Biochemist: How does a binder grip a surface that mixes positive charges with greasy side chains? That is the problem posed by the helices of ribosomal protein S20 from red algae (Rhodophyta).

The target sequence: MAKLKSSIKRIKVSERNRLRNKALKSAIKTLIKKYLFHCLHYSEYEINLLLIQLNNLYSYIDKAVTKKIFHKNKAARLKSKLCKRYFLIKNTL

The starting minibinder: DNFDVELEAEAEKGGKKRLMFKVYDEDDEEKDTLAIVAFFASRSEEDGEIEIDIDVDVFLDDEDNEELREFVKEFVDEAVEEIKEELREAQ

Computed backbone of the complex, before any changes:
């Protein structure tokens, strides 16, 4: 009985973690799309909005590394691409 | 080759054209995003010669998926040529 209850608890915890990790990954994709949408139309938005979105993306990406959804190298590449786009826009102002 | 693309956003003004696409699996009912591809293109004229600059941002969900990488590369190559031709013919 104790071994079975422990196994059931591990299965429930594993499924909860999987759903949470899927949600975090999906949220990051959504945030990237919103950020890039504003990059496409930056003349309609202040550059400060892009910086706020970039900082928010960094926070979510760091969470994904902590939860081992992203390897640190993937997170670094992703941050670099997002940051490079921000500065390309900022430098054209 | 079960991948397809969908235009997510577009902006065009004065010799600049910007596009964002998502890449997804045709067989996936939810059309989960497998890649995001953004084009930032501009036309300028220097010394009487037209110059076209296209920057491409690519965000792959799974960088180790060789089939996805190859599909996106082919899509980018074709889209860049189409954008160049459009911008050369623009006003």
């Amino acid at each position: 009985m104790a071994k079975l209850k422990s196994s059931i608890k591990r299965i429930k915890v594993s499924e909860r973690n999987r759903l949470r990790n899927k949600a975090l990954k999906s949220a990051i994709k959504t945030l990237i799309k919103k950020y890039l949408f504003h990059c496409l139309h930056y003349s309609e938005y202040e550059i400060n909005l892009l910086l706020i979105q970039l900082n928010n993306l960094y926070s979510y990406i760091d969470k994904a590394v902590t939860k081992k959804i992203f390897h640190k190298n993937k997170a670094a590449r992703l941050k670099s691409k997002l940051c490079k786009r921000y500065f390309l826009i900022k430098n054209t102002l | 080759d079960n991948f397809d693309v969908e235009l997510e956003a577009e902006a065009e003004k004065g010799g600049k054209k910007r596009l964002m696409f998502k890449v997804y699996d045709e067989d996936d009912e939810e059309k989960d995003t497998l890649a995001i591809v953004a084009f930032f293109a501009s036309r300028s004229e220097e010394d009487g010669e037209i110059e076209i600059d296209i920057d491409v941002d690519v965000f792959l969900d799974d960088e180790d998926n060789e089939e996805l990488r190859e599909f996106v590369k082919e899509f980018v190559d074709e889209a860049v040529e189409e954008i160049k031709e459009e911008l050369r013919e623009a006003q």

Structural biologist: All structures and binding effects here come from computer prediction, not experiment. Swaps are always in the binder, and the residues they contact are the target's.

Biochemist: Take arginine 18 to glutamate, methionine 20 to tryptophan, threonine 33 to tryptophan and phenylalanine 59 to aspartate.

Structural biologist: Binder Arg18 touches Leu40 and Tyr42, Met20 touches Lys33 and Leu36, and Thr33 hydrogen-bonds to Lys29 and Lys33. Phe59, on strand 4, nestles among target Ile32, Leu36, Leu78, Lys81 and Leu82. Computed binding drops sharply, leaving no reliable pose. Putting a charge in that greasy pocket is one likely cause.

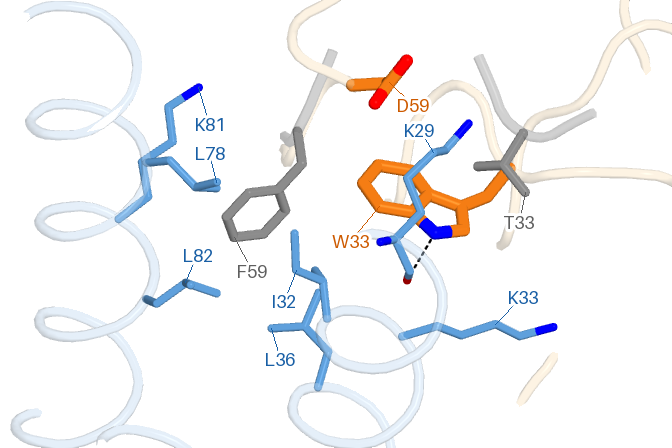
Phenylalanine 59 to aspartate and threonine 33 to tryptophan, old side chains gray and new orange, with target residues including Lys33 and Leu78 blue. Dashes in these pictures mark polar contacts in a single prediction; the text follows the consensus of the predictions, so the two can differ.

Biochemist: What about alanine 9 to glycine with aspartate 47 to glycine?

Structural biologist: Ala9 rests on target Phe37; loop residue Asp47 has no regular partner. The calculation strongly disfavors this mutant and cannot place it confidently. Glycine may loosen strand 1.

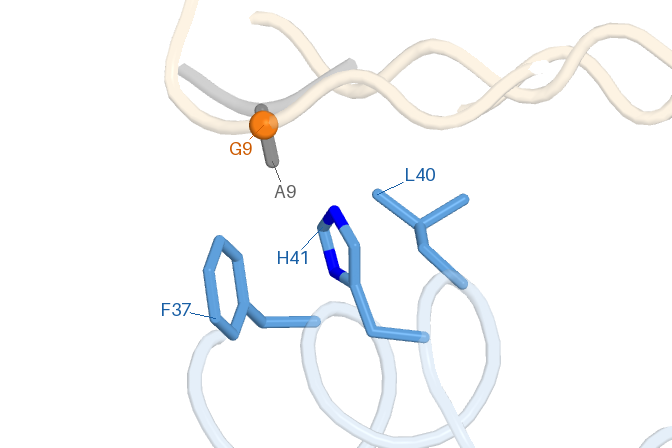
Alanine 9 to glycine, near target Phe37.

Biochemist: Arginine 18 to lysine and phenylalanine 40 to tryptophan?

Structural biologist: Arg18 hydrogen-bonds to the target's Leu40 backbone, and Phe40 lies against Cys39, Leu40 and Arg85. The modelled interface deteriorates. Tryptophan keeps those partners, but lysine loses the hydrogen bond, which may be the cost.

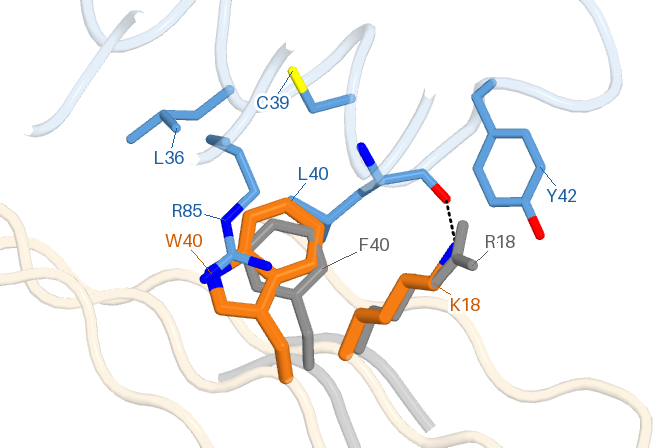
Phenylalanine 40 to tryptophan and arginine 18 to lysine, around target Leu40.

Biochemist: Phenylalanine 59 to isoleucine, plus glutamate 82 to alanine?

Structural biologist: Phe59 fills its pocket, while the binder's helical Glu82 lacks a steady contact. The pair is predicted to destabilize the complex greatly. Isoleucine reaches only Ile32 and Leu78, so it probably underfills the pocket.

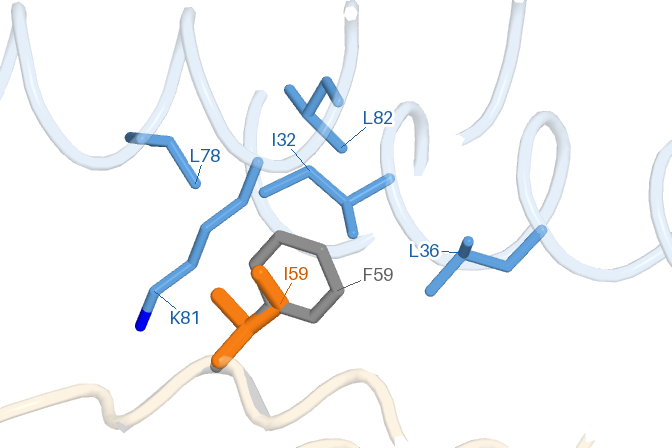
Phenylalanine 59 to isoleucine, among target Ile32, Leu36 and Leu78.

Biochemist: Glutamate 10 to tyrosine and aspartate 55 to asparagine?

Structural biologist: Glu10 bonds through its backbone to target His41, and Asp55 forms a salt bridge with Arg85. Computed binding is essentially unchanged, so the starting design remains the current lead. Tyrosine keeps the backbone bond, while asparagine only grazes Arg85 and Leu88, suggesting that this bridge is dispensable.

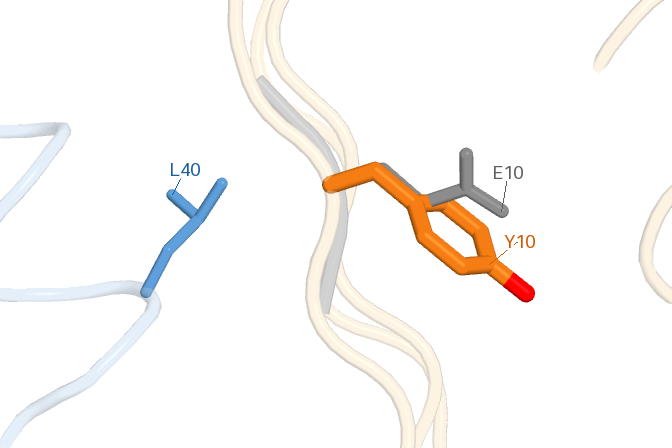
Glutamate 10 to tyrosine, beside target Leu40.

Biochemist: How about glutamate 8 to arginine with arginine 18 to tryptophan?

Structural biologist: Glu8 pairs with target Lys33, and Arg18 holds Leu40. By the model, this mutant is far less likely to bind. No dependable pose emerges; the new arginine might repel Lys33, and tryptophan may fit poorly.

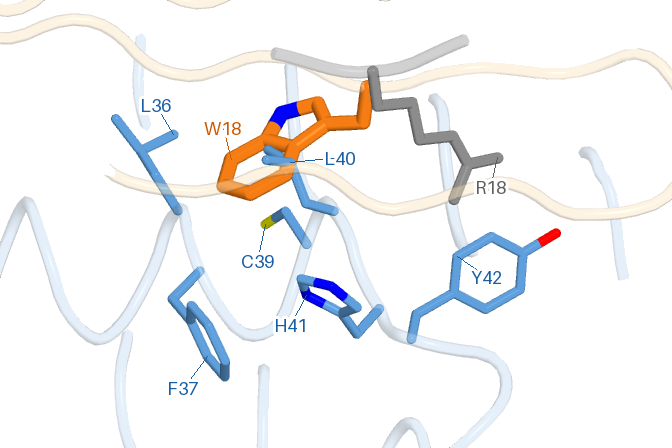
Arginine 18 to tryptophan, overlaid on the lead's pose near target Leu40 and Tyr42.

Biochemist: Arginine 18 to histidine, leucine 19 to methionine, methionine 20 to lysine and phenylalanine 40 to serine?

Structural biologist: Arg18, Phe40 and, marginally, Leu19 meet target Leu40, while Met20 covers Leu36. Computed binding falls steeply, with no trustworthy placement. Polar replacements plausibly strip the cover from this hydrophobic patch.

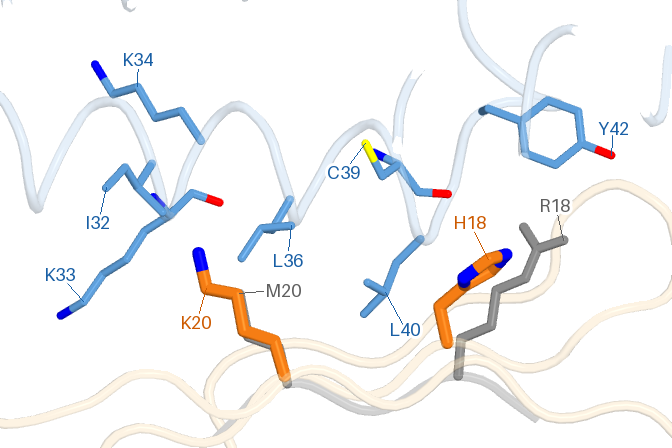
Arginine 18 to histidine and methionine 20 to lysine, overlaid on the lead's pose by target Leu36 and Leu40.

Biochemist: Arginine 18 to threonine and valine 58 to tryptophan?

Structural biologist: Arg18 reaches target Leu40 and Tyr42; Val58 bonds through its backbone to Lys81. The mutant is heavily disfavored by the calculation. Its pose is uncertain, though threonine is probably too short to stand in for arginine.

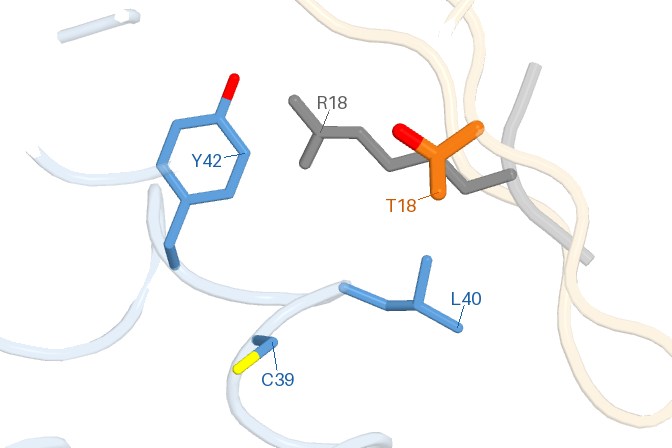
Arginine 18 to threonine, near target Leu40 and Tyr42.

Biochemist: And arginine 18 to methionine with isoleucine 36 to glutamine?

Structural biologist: Arg18 bonds to target Leu40, and Ile36, on strand 3, leans on Ile32 and Lys33. The modelled interface deteriorates badly. Methionine touches Phe37 and Leu40 without hydrogen-bonding, and glutamine turns to Lys29. Strand 1 also loses its links to Lys33 and His41, so the sheet may shift.

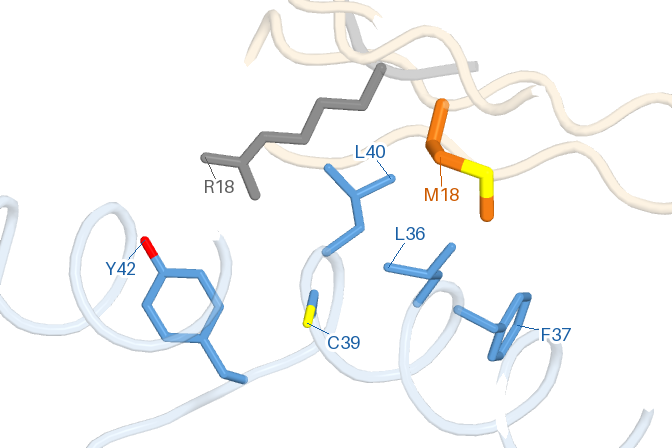
Arginine 18 to methionine, near target Phe37 and Leu40.

Biochemist: Alanine 9 to phenylalanine, phenylalanine 40 to isoleucine, aspartate 57 to glutamate and leucine 60 to glutamine?

Structural biologist: Ala9 meets target Phe37, Phe40 and Asp57 share Arg85, and Leu60 brushes Lys74. These swaps are predicted to destabilize the complex severely. Without a credible pose, contacts cannot tell us why.

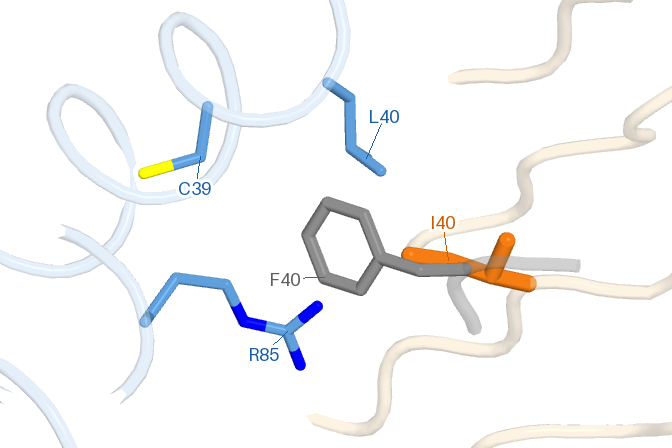
Phenylalanine 40 to isoleucine, by target Cys39, Leu40 and Arg85.

Biochemist: Aspartate 55 to glutamate and aspartate 61 to tyrosine?

Structural biologist: Asp55 pairs with target Arg85; loop residue Asp61 bridges Lys25 and Lys29, and its backbone bonds to Lys74. Computed binding goes down. Glutamate keeps its bridge, but tyrosine merely rests on Lys29, so the lost loop charge is the likelier cause.

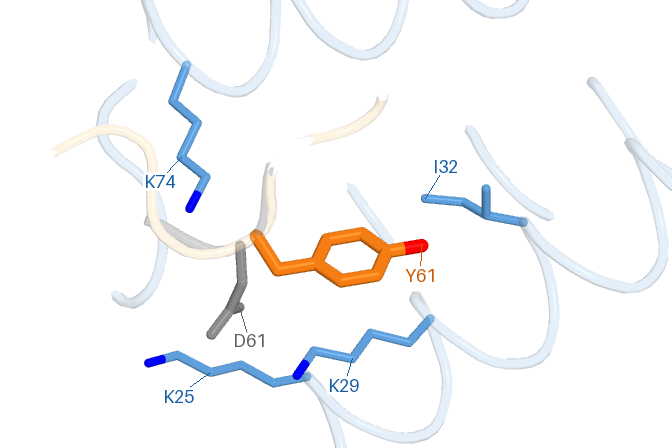
Aspartate 61 to tyrosine, among target Lys25, Lys29 and Lys74.

Biochemist: Glutamate 8 to leucine, alanine 11 to valine, glutamate 49 to lysine and glutamate 89 to asparagine?

Structural biologist: Glu8 pairs with target Lys33, Ala11 touches His41, and the others have no steady partners. The calculation favors this mutant, which becomes the current lead. Leu8 lies along Lys33, Val11 adds Leu40, and Met20 gains Phe37. Broader nonpolar contact may outweigh the lost salt bridge and Glu10's lost backbone bond, though no swap is tested alone.

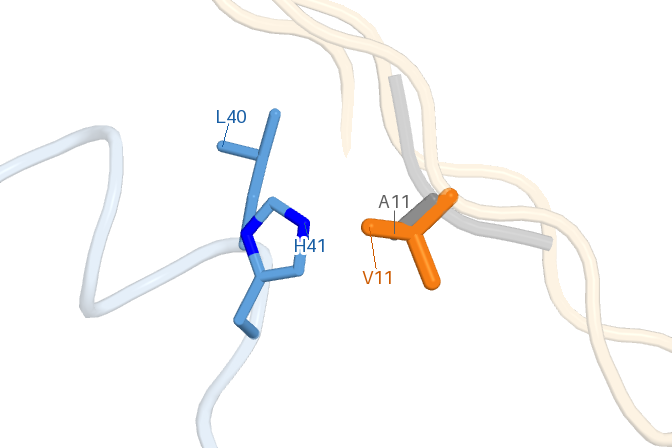
Alanine 11 to valine, beside target Leu40 and His41.

Biochemist: Arginine 18 to tyrosine, isoleucine 36 to arginine, phenylalanine 40 to isoleucine and phenylalanine 59 to leucine?

Structural biologist: Arg18 and Phe40 share target Leu40, while Ile36 and Phe59 share Ile32. Binding becomes much less likely, by the model, and no clear pose remains. The central hydrophobic packing is probably disrupted.

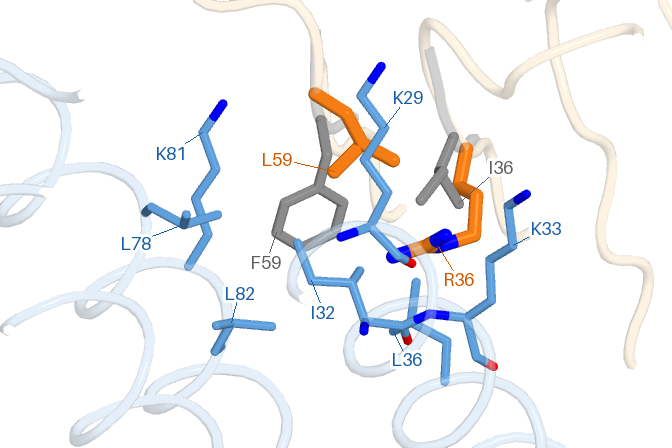
Phenylalanine 59 to leucine and isoleucine 36 to arginine, overlaid on the lead's pose around target Ile32 and Leu36.

Biochemist: Valine 11 to leucine, leucine 19 to glutamine, methionine 20 to histidine and threonine 33 to methionine?

Structural biologist: Val11 and, faintly, Leu19 touch target Leu40; Met20 spans Lys33, Leu36 and Phe37; Thr33 bonds to Lys29 and Lys33. Computed binding plunges. Leu11 keeps its partners, Gln19 loses touch, Met33 gives up Lys33, and His20 sits on Leu36, Phe37 and Leu40. The missing hydrogen bond and a polar ring on greasy residues may both hurt.

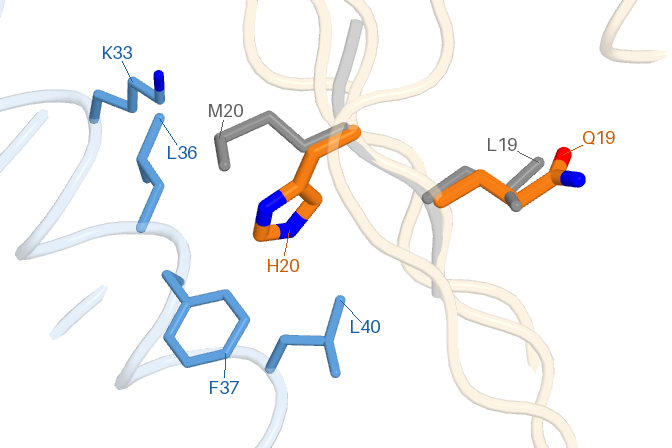
Methionine 20 to histidine and leucine 19 to glutamine, near target Leu36, Phe37 and Leu40.

Biochemist: What of leucine 19 to tryptophan with phenylalanine 59 to tyrosine?

Structural biologist: Leu19 skims target Leu40, and Phe59 occupies the pocket by Leu78. The pair is predicted to destabilize the complex. Contacts are unchanged and do not explain it, although burying a hydroxyl could be costly.

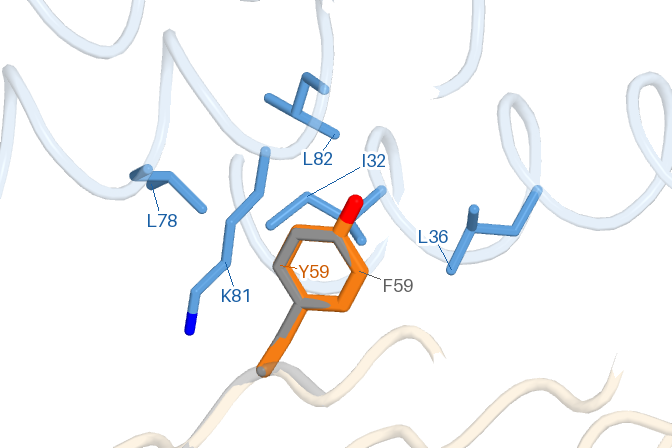
Phenylalanine 59 to tyrosine, among target Ile32, Leu78 and Leu82.

Biochemist: Alanine 9 to glycine, isoleucine 36 to valine, phenylalanine 40 to tyrosine and glutamate 63 to tyrosine?

Structural biologist: In order, their target partners include Phe37, Ile32, Leu40 and Arg77. The modelled interface deteriorates greatly. Gly9 hardly reaches Phe37, Val36 and Phe59 lose Ile32, Tyr40 retains only Arg85, and Tyr63 trades its salt bridge for a hydrogen bond to Lys81. These losses probably add up.

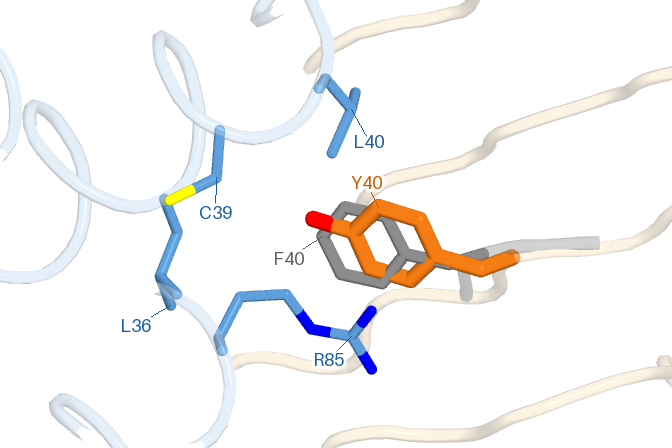
Phenylalanine 40 to tyrosine, near target Leu40 and Arg85.

Biochemist: Leucine 8 to asparagine, valine 11 to phenylalanine, aspartate 55 to valine and valine 58 to leucine?

Structural biologist: Leu8 contacts target Lys33, Val11 meets Leu40 and His41, Asp55 pairs with Arg85, and Val58 bonds to Lys81. The calculation strongly disfavors the mutant and settles on no firm pose. Since the Asp55 bridge seems dispensable, disturbed packing along strand 1 is a reasonable suspect.

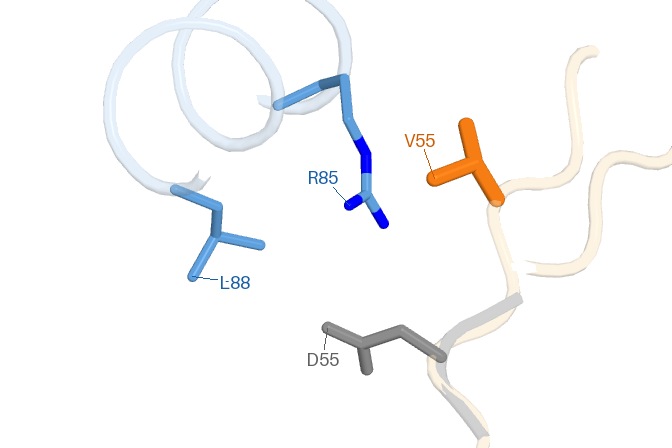
Aspartate 55 to valine, overlaid on the lead's pose by target Arg85 and Leu88.

Biochemist: Methionine 20 to leucine and lysine 22 to serine?

Structural biologist: Met20 lies across target Lys33, Leu36 and Phe37, while binder Lys22 now has no steady partner. The modelled interface improves, making this the current lead. Leu20 covers Leu36, Phe37 and Leu40, and Ser22 just brushes Lys33. Leucine may fit the patch better, and removing a positive charge near Lys33 could also help.

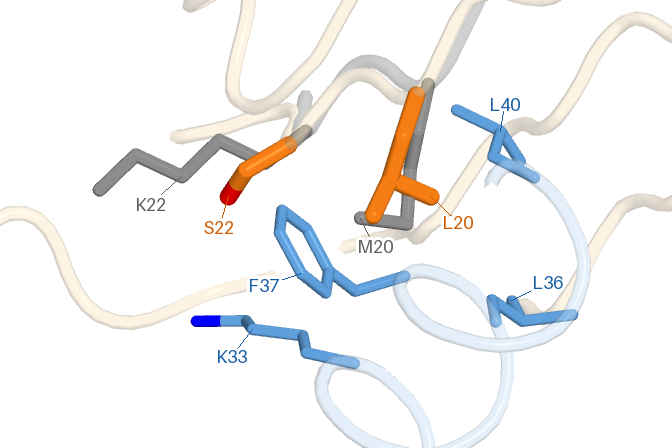
Methionine 20 to leucine and lysine 22 to serine, by target Lys33, Leu36, Phe37 and Leu40.

Biochemist: Which design comes out best overall?

Structural biologist: That one, which is predicted to bind better than the start. It carries Leu8, Val11, Leu20, Ser22, Lys49 and Asn89.

Its sequence: DNFDVELLAEVEKGGKKRLLFSVYDEDDEEKDTLAIVAFFASRSEEDGKIEIDIDVDVFLDDEDNEELREFVKEFVDEAVEEIKEELRNAQ

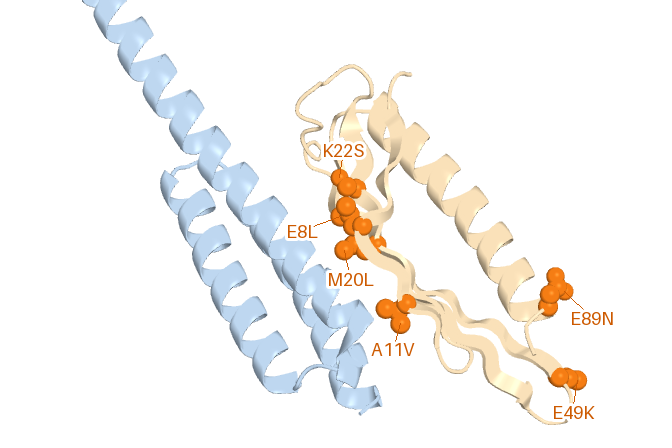
The final complex, target pale blue and binder pale orange, with side chains that differ from the start as orange spheres.

Biochemist: So what does this target want from a binder?

Structural biologist: The predictions favor a hydrophobic center with an acidic rim. On the binder, that means Phe59 in the pocket, Phe40 and Ile36 nearby, and aliphatic side chains at 8, 9, 11 and 20 along the target helix from Lys33 to His41. Binder Arg18 and Thr33 supply hydrogen bonds, while Asp57, Asp61 and Glu63 meet the target's positive charges; the charge at 55 looks optional.

The calculations argue against shrinking Phe59, adding polar groups to the center, putting glycine at 9 or removing the charge at 61. Every mutant replacing Arg18 or Phe40 is disfavored too. Because the swaps always come in groups, each of these preferences is an inference.